The target is a PPOX class probable F420-dependent enzyme from Actinomycetes.

Target sequence: MTALPEAARALVDAPEFAVLATGERHQCVMWVGRDGDELFMVTKDFRRQARDVAADPRVSVVLYARDKPQHYARIEGVARLESEGATALMDRLALAYTGAPHVVADPAQETSRVVLRITPDKVAVYGSPR

Starting binder, a nanobody numbered sequentially along its chain: QVQLQESGGGLVQAGGSLRLSCAASGRISSLGEVGWFRQAPGTEREFVAAINVGDRETYYADSVKGRFTISIDKAKNTVYLQMNSLKPEDTAVYYCAAMLPGNLPDDYDYWGQGTQVTVSS

Computed backbone of the complex, before any changes:
């Protein structure tokens, strides 16, 4: 496990939007959070990023400061899928990105939620924060 | 507010085919994604297939991959689910669902009333 530099933690905590790369050529925009220096994202088990991680756990993540895109982090790591706790982590992400908790209007949609938990193994930070 | 209406359900013999339709109120091009879910008696609703309206990327549950095909006809404002090689375990009420573009929580907020598909052995 590689510790996240302070600048990378700040990009996650802002929060900035993450681009997750999985498999050969799949990329998507995700909400991202962290527990210490481990990242987490929440998706659904039928999504390409979840299926890609199940087949090959190597991932990369880019976050950039939306008002200064020259300042960004590139994080490479290994992802694992966790089915427990996904609704609770979605609630944490919703609070961080929208200011409101995740509303479970349809419990059936929660059964397909999975956590992508990412352990960084290489981190680069570019540019300077303002 | 988006309203969705499914059609095309019915009774079919195992090995047969059905085509479900989902008609959307308003322009389907204003949606981000349209999907199909199903629920058999005594089970929770489960994902079947989805299509992203903008780039036409498709997603399928493992249990239907290779047998079902989701497609969109923007001119007819309709999403289709072509179901081939049907099995008794495909028997369920099938629901059309939609989400708006940029829904990062990945929530389907709009649902149809469902159409029954029954596959006899």
């Amino acid at each position: 496990m590689t510790a996240l530099p302070e600048a990378a933690r700040a990009l996650v905590d802002a929060p900035e939007f993450a681009v997750l790369a999985t498999g050969e050529r799949h990329q998507c925009v995700m909400w991202v959070g962290r527990d210490g220096d481990e990242l987490f994202m929440v998706t659904k088990d039928f999504r390409r990023q979840a299926r890609d991680v199940a087949a090959d756990p190597r991932v990369s993540v880019v976050l950039y400061a939306r008002d200064k895109p020259q300042h960004y982090a590139r994080i490479e790591g290994v992802a694992r899928l966790e089915s427990e706790g996904a609704t609770a982590l979605m609630d944490r992400l919703a609070l961080a990105y929208t200011g409101a908790p995740h509303v479970v209007a349809d419990p059936a949609q929660e059964t397909s939620r999975v956590v992508l938990r990412i352990t960084p193994d290489k981190v680069a930070v570019y540019g300077s924060p303002r | 507010q988006v309203q969705l209406q499914e059609s095309g359900g019915g009774l079919v013999q195992a090995g047969g085919s059905l085509r479900l339709s989902c008609a959307a109120s308003g322009r389907i091009s204003s949606l981000g994604e349209v999907g199909w879910f199903r629920q058999a008696p005594g089970t929770e609703r489960e994902f079947v297939a989805a299509i992203n309206v903008g780039d036409r990327e498709t997603y399928y549950a493992d249990s239907v991959k290779g047998r079902f095909t989701i497609s969109i006809d923007k001119a007819k404002n309709t999403v289709y689910l072509q179901m081939n090689s049907l099995k008794p375990e495909d028997t369920a009420v099938y629901y059309c669902a939609a989400m708006l573009p940029g829904n990062l929580p990945d929530d389907y907020d709009y649902w149809g009333q469902g159409t029954q598909v029954t596959v006899s052995s």

All structures and binding outcomes here come from computation, and none is a measurement.

## Round 1: Leu104

The binder's Leu104, in CDR3, rests against the target's Phe17 and Trp31. How does leucine 104 to alanine fare against the starting design, our first incumbent?

It is predicted to fare far worse. The variant cannot be placed on the target with confidence, which suggests that a methyl group is too small to cover this aromatic patch.

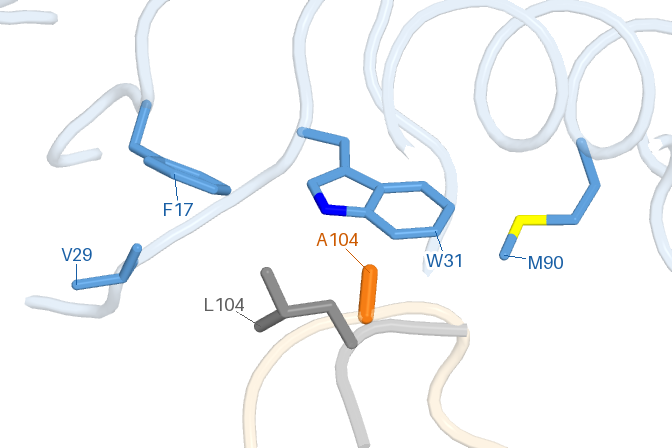
Leucine 104 to alanine near the target's Phe17 and Trp31, with the old side chain gray, the new one orange and target residues blue. These views use one predicted model apiece and draw its polar contacts as dashes; the text goes by what most predictions agree on, which may be fewer bonds.

## Round 2: Leu104

If you tried leucine 104 to glutamate against the same target rings, Phe17 and Trp31, what would you anticipate?

The prediction is a decline. Glutamate reaches Trp31 but loses Phe17, and the binder's Tyr60 loses a backbone hydrogen bond to the target's Arg51. A charged tip probably suits this greasy surface poorly.

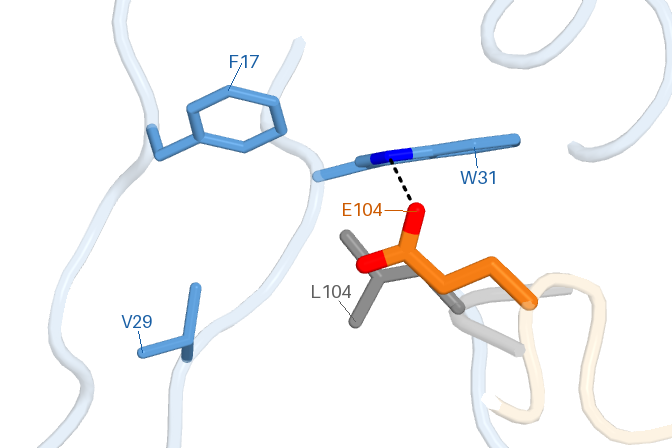
Leucine 104 to glutamate beside the target's Phe17, Val29 and Trp31.

## Round 3: Tyr59

In CDR2, the binder's Tyr59 lies against the target's Phe46 and Arg47. Is tyrosine 59 to aspartate a gain or a loss?

It is a predicted gain, and this variant becomes the incumbent. Asp59 forms a salt bridge with the target's Arg51, which lets go of the binder's Tyr60 and Asp62. The binder's Asp107 also picks up the target's His102. An acid plausibly suits this arginine-rich stretch better than an aromatic ring.

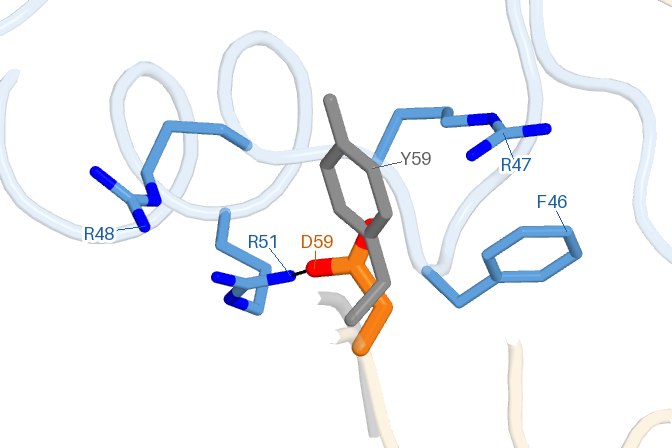
Tyrosine 59 to aspartate among the target's Phe46, Arg47, Arg48 and Arg51.

## Round 4: Asp106

The binder's Asp106, in CDR3, forms a salt bridge with the target's Arg47 and touches Lys44, to which it also makes a backbone hydrogen bond. How does aspartate 106 to asparagine alter recognition?

Modelled recognition worsens sharply. Asparagine keeps the backbone bond and touches Arg47, but the salt bridge is gone and neighbouring contacts rearrange. The side chains are similar in shape, so the missing charge is the likely cause.

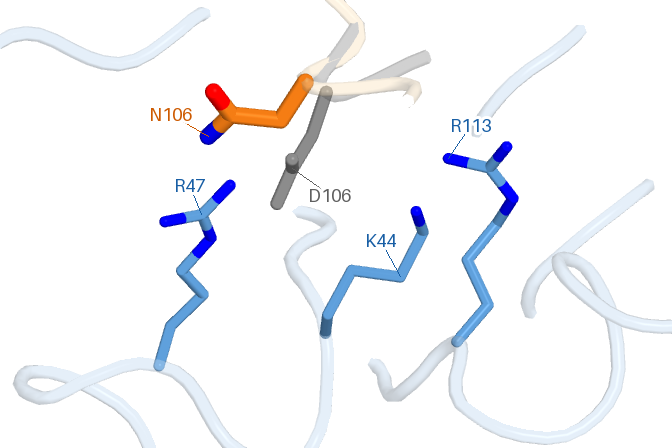
Aspartate 106 to asparagine near the target's Lys44, Arg47 and Arg113.

## Round 5: Asp107

The binder's Asp107, also in CDR3, forms a salt bridge with the target's Arg113, hydrogen-bonds to His102 and sits near the like charge of Glu110. Does aspartate 107 to serine make a poorer binder than the incumbent?

No, it is predicted to be about equivalent, and the incumbent stays. The nanobody binds in a different pose, with serine just grazing the target's Arg47. The tie therefore says little about whether the original pose can spare the aspartate.

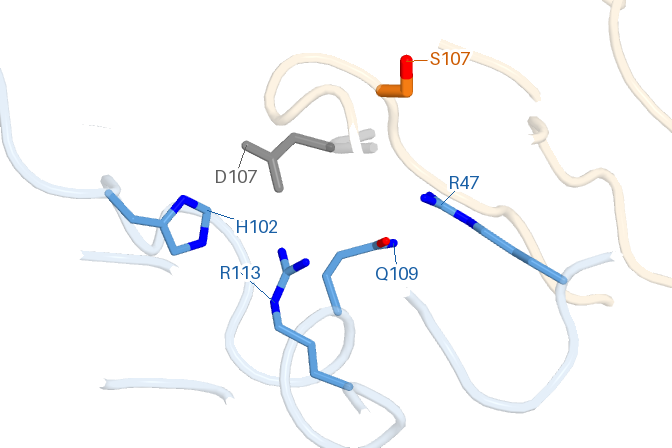
Aspartate 107 to serine with the target's Arg47, His102, Gln109 and Arg113.

## Round 6: Asp107

How does aspartate 107 to tryptophan fare, replacing the binder's link to the target's His102 and Arg113?

It fares far worse in the prediction. Tryptophan leans on His102, but the hydrogen bond and salt bridge disappear and the pose shifts. The large ring may be hard to accommodate in this polar spot.

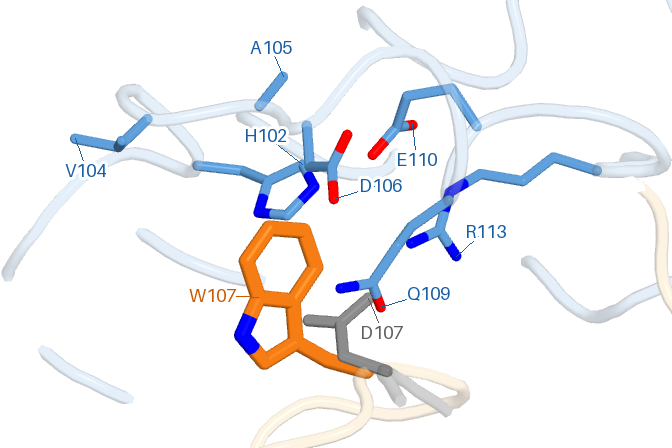
Aspartate 107 to tryptophan near the target's His102, Gln109, Glu110 and Arg113.

## Round 7: Asp106

The incumbent's Asp106 engages the target's Lys44 and Arg47. What would you anticipate from aspartate 106 to glycine?

Predicted binding declines. Glycine makes backbone hydrogen bonds to both residues but cannot form a salt bridge, again pointing to charge. The contacts do not explain why removing the side chain costs less than asparagine does.

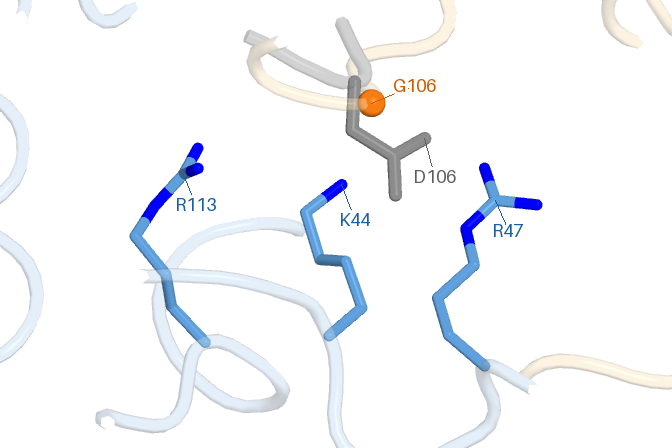
Aspartate 106 to glycine near the target's Lys44, Arg47 and Arg113.

## Round 8: Leu104

In the incumbent, Leu104 touches the target's Val29 as well as Phe17 and Trp31. Would you call leucine 104 to proline a gain or a loss?

It is a computed loss. Of those partners, proline keeps only Trp31. Although nonpolar, its ring folds back onto the backbone and probably lacks the reach to cover the patch.

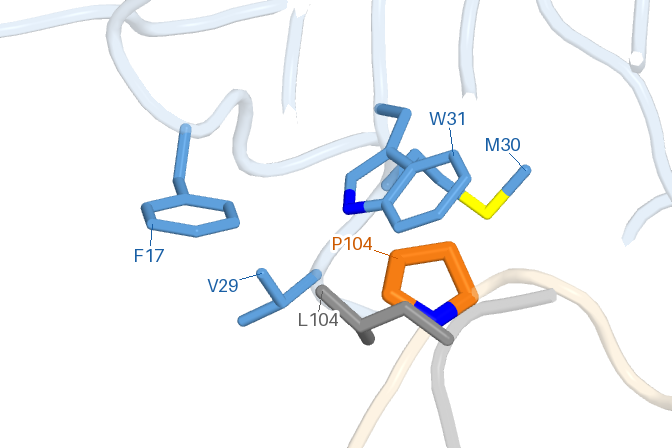
Leucine 104 to proline beside the target's Phe17, Val29, Met30 and Trp31.

## Round 9: Glu33

The binder's Glu33, in CDR1, forms a salt bridge with the target's Arg47. How does glutamate 33 to glutamine affect recognition?

Predicted recognition becomes much worse, and no reliable bound arrangement emerges. Glutamine keeps the length but drops the charge, suggesting that Arg47 needs an acidic partner here as well as at binder position 106.

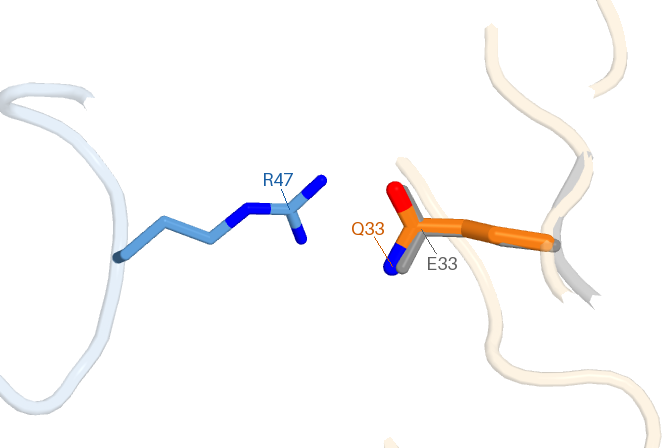
Glutamate 33 to glutamine near the target's Arg47, with the variant overlaid on the earlier design's pose.

## Round 10: Asp107

The binder's Asp107 still pairs with the target's His102 and Arg113. Is the aspartate 107 to glutamine variant a poorer binder?

Yes, it is predicted to be far poorer, and its position on the target is uncertain. Lost charge and extra length may both matter, since the only neutral replacement tolerated is the small serine, in another pose.

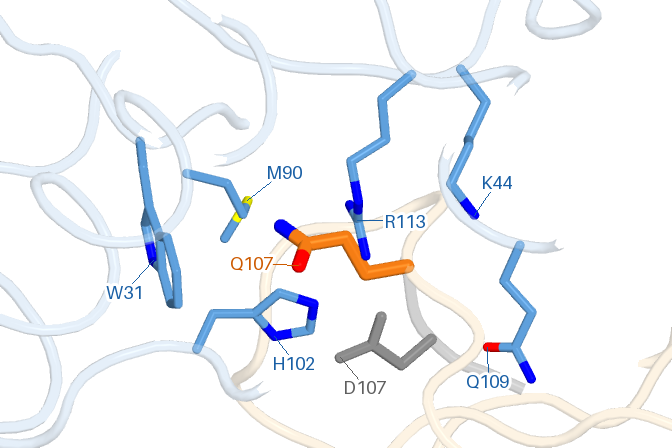
Aspartate 107 to glutamine with the target's Lys44, His102, Gln109 and Arg113.

## Round 11: Pro105

The binder's Pro105, in CDR3, sits against the target's Trp31 and makes a backbone hydrogen bond to Arg113. How does proline 105 to leucine compare with the incumbent?

It is expected to fare worse. Leucine keeps both interactions and also touches the target's Met90 and His102, so added contact alone does not help. Losing proline's stiffness may cost more than the packing returns.

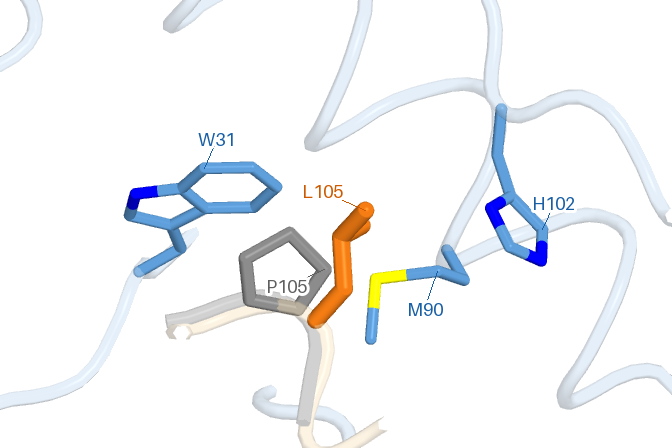
Proline 105 to leucine among the target's Trp31, Met90 and His102.

## Round 12: Leu104

The incumbent's Leu104 covers the target's Phe17, Val29 and Trp31. If you tried leucine 104 to tyrosine, what would you expect?

The modelled outcome is a decline. Tyrosine touches Val29, Met30 and Trp31 and hydrogen-bonds to the Val29 backbone, but it leaves Phe17, while the binder's Pro105 slips off Trp31. Satisfying the hydroxyl may pull the loop out of place.

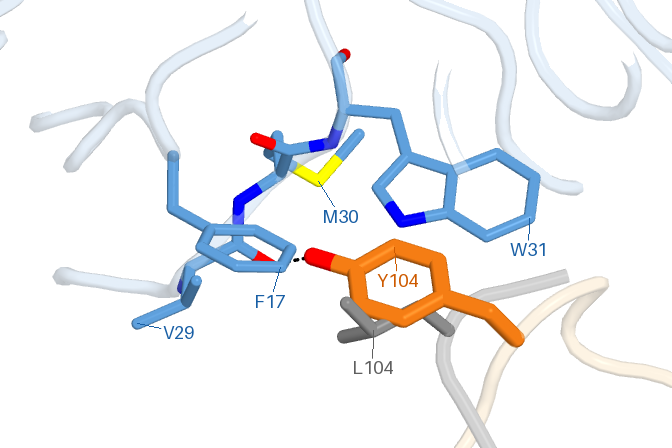
Leucine 104 to tyrosine beside the target's Phe17, Val29, Met30 and Trp31.

## Round 13: Pro105

The binder's Pro105 meets the target's Trp31 and, through its backbone, Arg113. Is proline 105 to glutamate a gain or a loss?

The prediction is a gain, making this variant the incumbent. Glutamate keeps both interactions, touches the target's Met90 and takes over hydrogen bonding to His102 from the binder's Asp107. Leucine reaches the same neighbours without that bond, so the polar tip probably makes the difference.

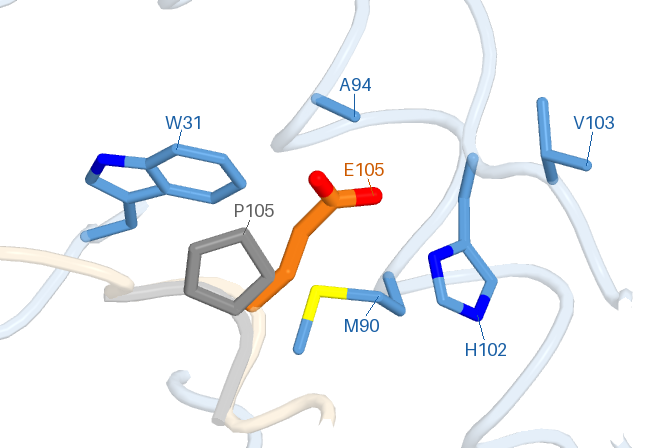
Proline 105 to glutamate among the target's Trp31, Met90, Ala94 and His102.

## Round 14: Asp106

With Glu105 now beside it, the binder's Asp106 still holds the target's Lys44 and Arg47. How does aspartate 106 to asparagine alter recognition in this setting?

Computed recognition worsens, though less steeply than before. Asparagine keeps the Lys44 contacts and hydrogen-bonds to Arg47, while the binder's Tyr108 loses its own bond to that arginine. A neutral hydrogen bond apparently cannot replace the salt bridge.

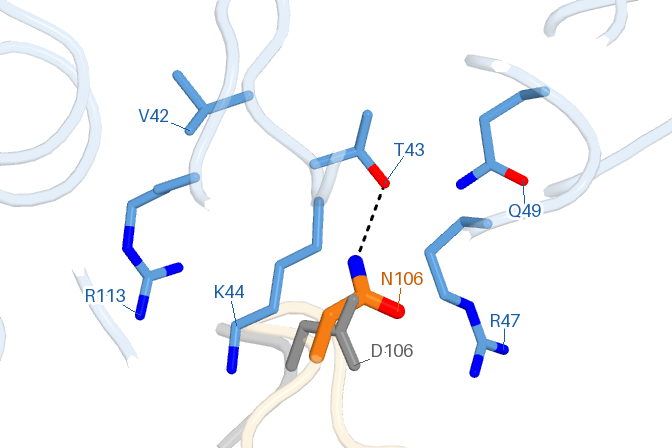
Aspartate 106 to asparagine near the target's Thr43, Lys44, Arg47 and Arg113.

## Round 15: Leu104

The binder's Leu104 remains against the target's Phe17, Val29 and Trp31. Does leucine 104 to phenylalanine make a poorer binder?

No, it makes a better predicted binder and becomes the incumbent. Phenylalanine keeps the same partners, and the binder's Glu105 gains packing against the target's His102. A broad, nonpolar ring probably fills the patch more fully, with no hydroxyl to accommodate.

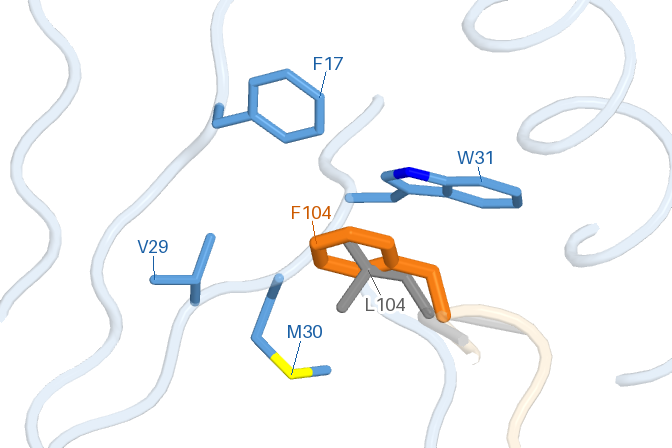
Leucine 104 to phenylalanine beside the target's Phe17, Val29, Met30 and Trp31.

## Round 16: Glu105

The incumbent's Glu105 touches the target's Trp31, Met90 and His102, hydrogen-bonding to His102 and, through its backbone, to Arg113. How does glutamate 105 to asparagine fare?

It is predicted to fare worse. Asparagine retains Met90 and the backbone bond but loses Trp31 and His102. Being polar seems insufficient without glutamate's reach or charge.

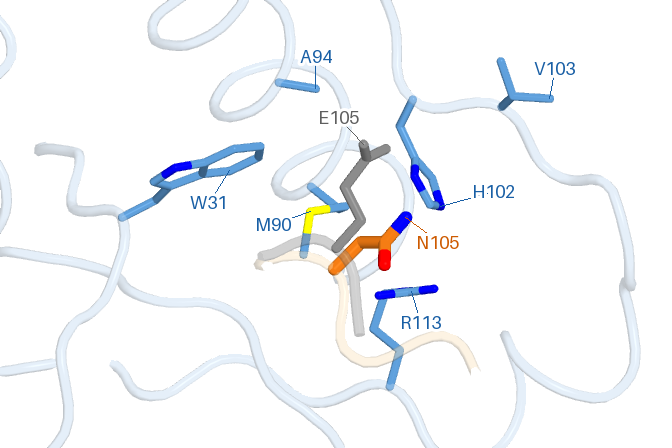
Glutamate 105 to asparagine near the target's Trp31, Met90, His102 and Arg113.

## Round 17: Asp59

The binder's Asp59 forms a salt bridge with the target's Arg51. What would you anticipate from aspartate 59 to glutamate?

Essentially no change is predicted, so Asp59 stays. Glutamate loses the bridge and only brushes the target's Phe46. The earlier gain here may therefore owe more to general charge complementarity, or to removing tyrosine, than to that particular pairing.

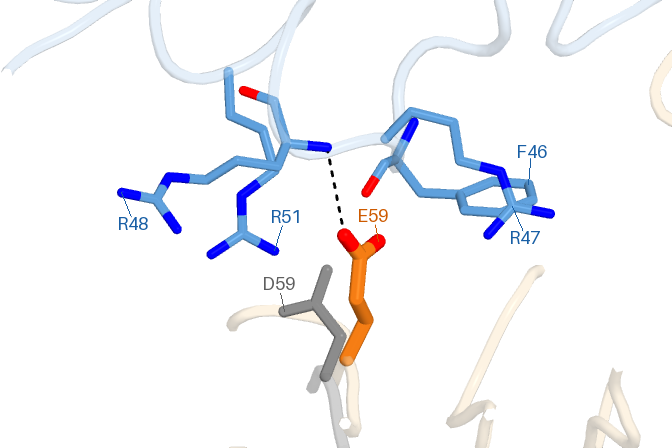
Aspartate 59 to glutamate among the target's Phe46, Arg47, Arg48 and Arg51.

## Round 18: Glu105

The binder's Glu105 lies against the target's Trp31 and Met90 and hydrogen-bonds to His102. Is glutamate 105 to tyrosine a gain or a loss?

It is a predicted loss. Tyrosine touches the target's Trp31, Ala94 and His102 and keeps the backbone bond to Arg113, but it leaves Met90, and the His102 hydrogen bond passes to the binder's Asp107. Bulk seems a poor substitute for a well-placed carboxylate.

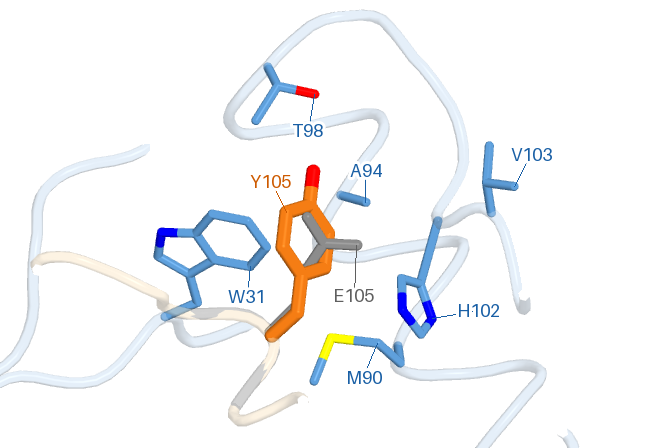
Glutamate 105 to tyrosine among the target's Trp31, Met90, Ala94 and His102.

## What the predictions favor

The best design carries tyrosine 59 to aspartate, leucine 104 to phenylalanine and proline 105 to glutamate. It is predicted to bind far better than the start, with a confidently modelled interface.

Final binder: QVQLQESGGGLVQAGGSLRLSCAASGRISSLGEVGWFRQAPGTEREFVAAINVGDRETDYADSVKGRFTISIDKAKNTVYLQMNSLKPEDTAVYYCAAMLPGNFEDDYDYWGQGTQVTVSS

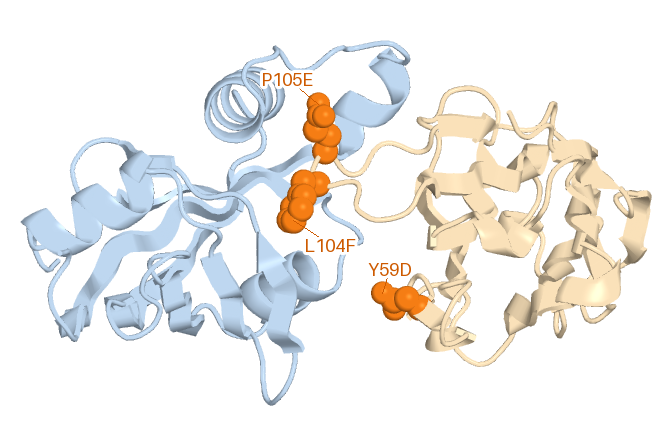
The whole final complex, with the target pale blue, the binder pale orange and the side chains that differ from the start as orange spheres.

The predictions favor a nonpolar anchor accompanied by acids. Binder position 104 needs a large hydrophobic side chain spanning the target's Phe17, Val29 and Trp31, with phenylalanine the best tried and leucine next. Position 105 does best with glutamate, which lies along the target's Trp31 and Met90 and hydrogen-bonds to His102.

The binder's Glu33 and Asp106 should stay charged to hold the target's Arg47. Asp107 pairs with the target's Arg113, and serine matches it only in a different pose. Position 59, near the target's Arg51, accepts either acid. The binder's Phe37 and Phe47 against the target's Phe46, and its Tyr108 and Trp111 against the target's Gln109, also contribute contacts but are untested.

Avoid small, charged or hydroxyl-bearing side chains at binder position 104, leucine, asparagine or tyrosine at 105, and tryptophan or glutamine at 107. Avoid neutralising the acids at 33 and 106 as well, since even their closest amide counterparts weaken predicted binding.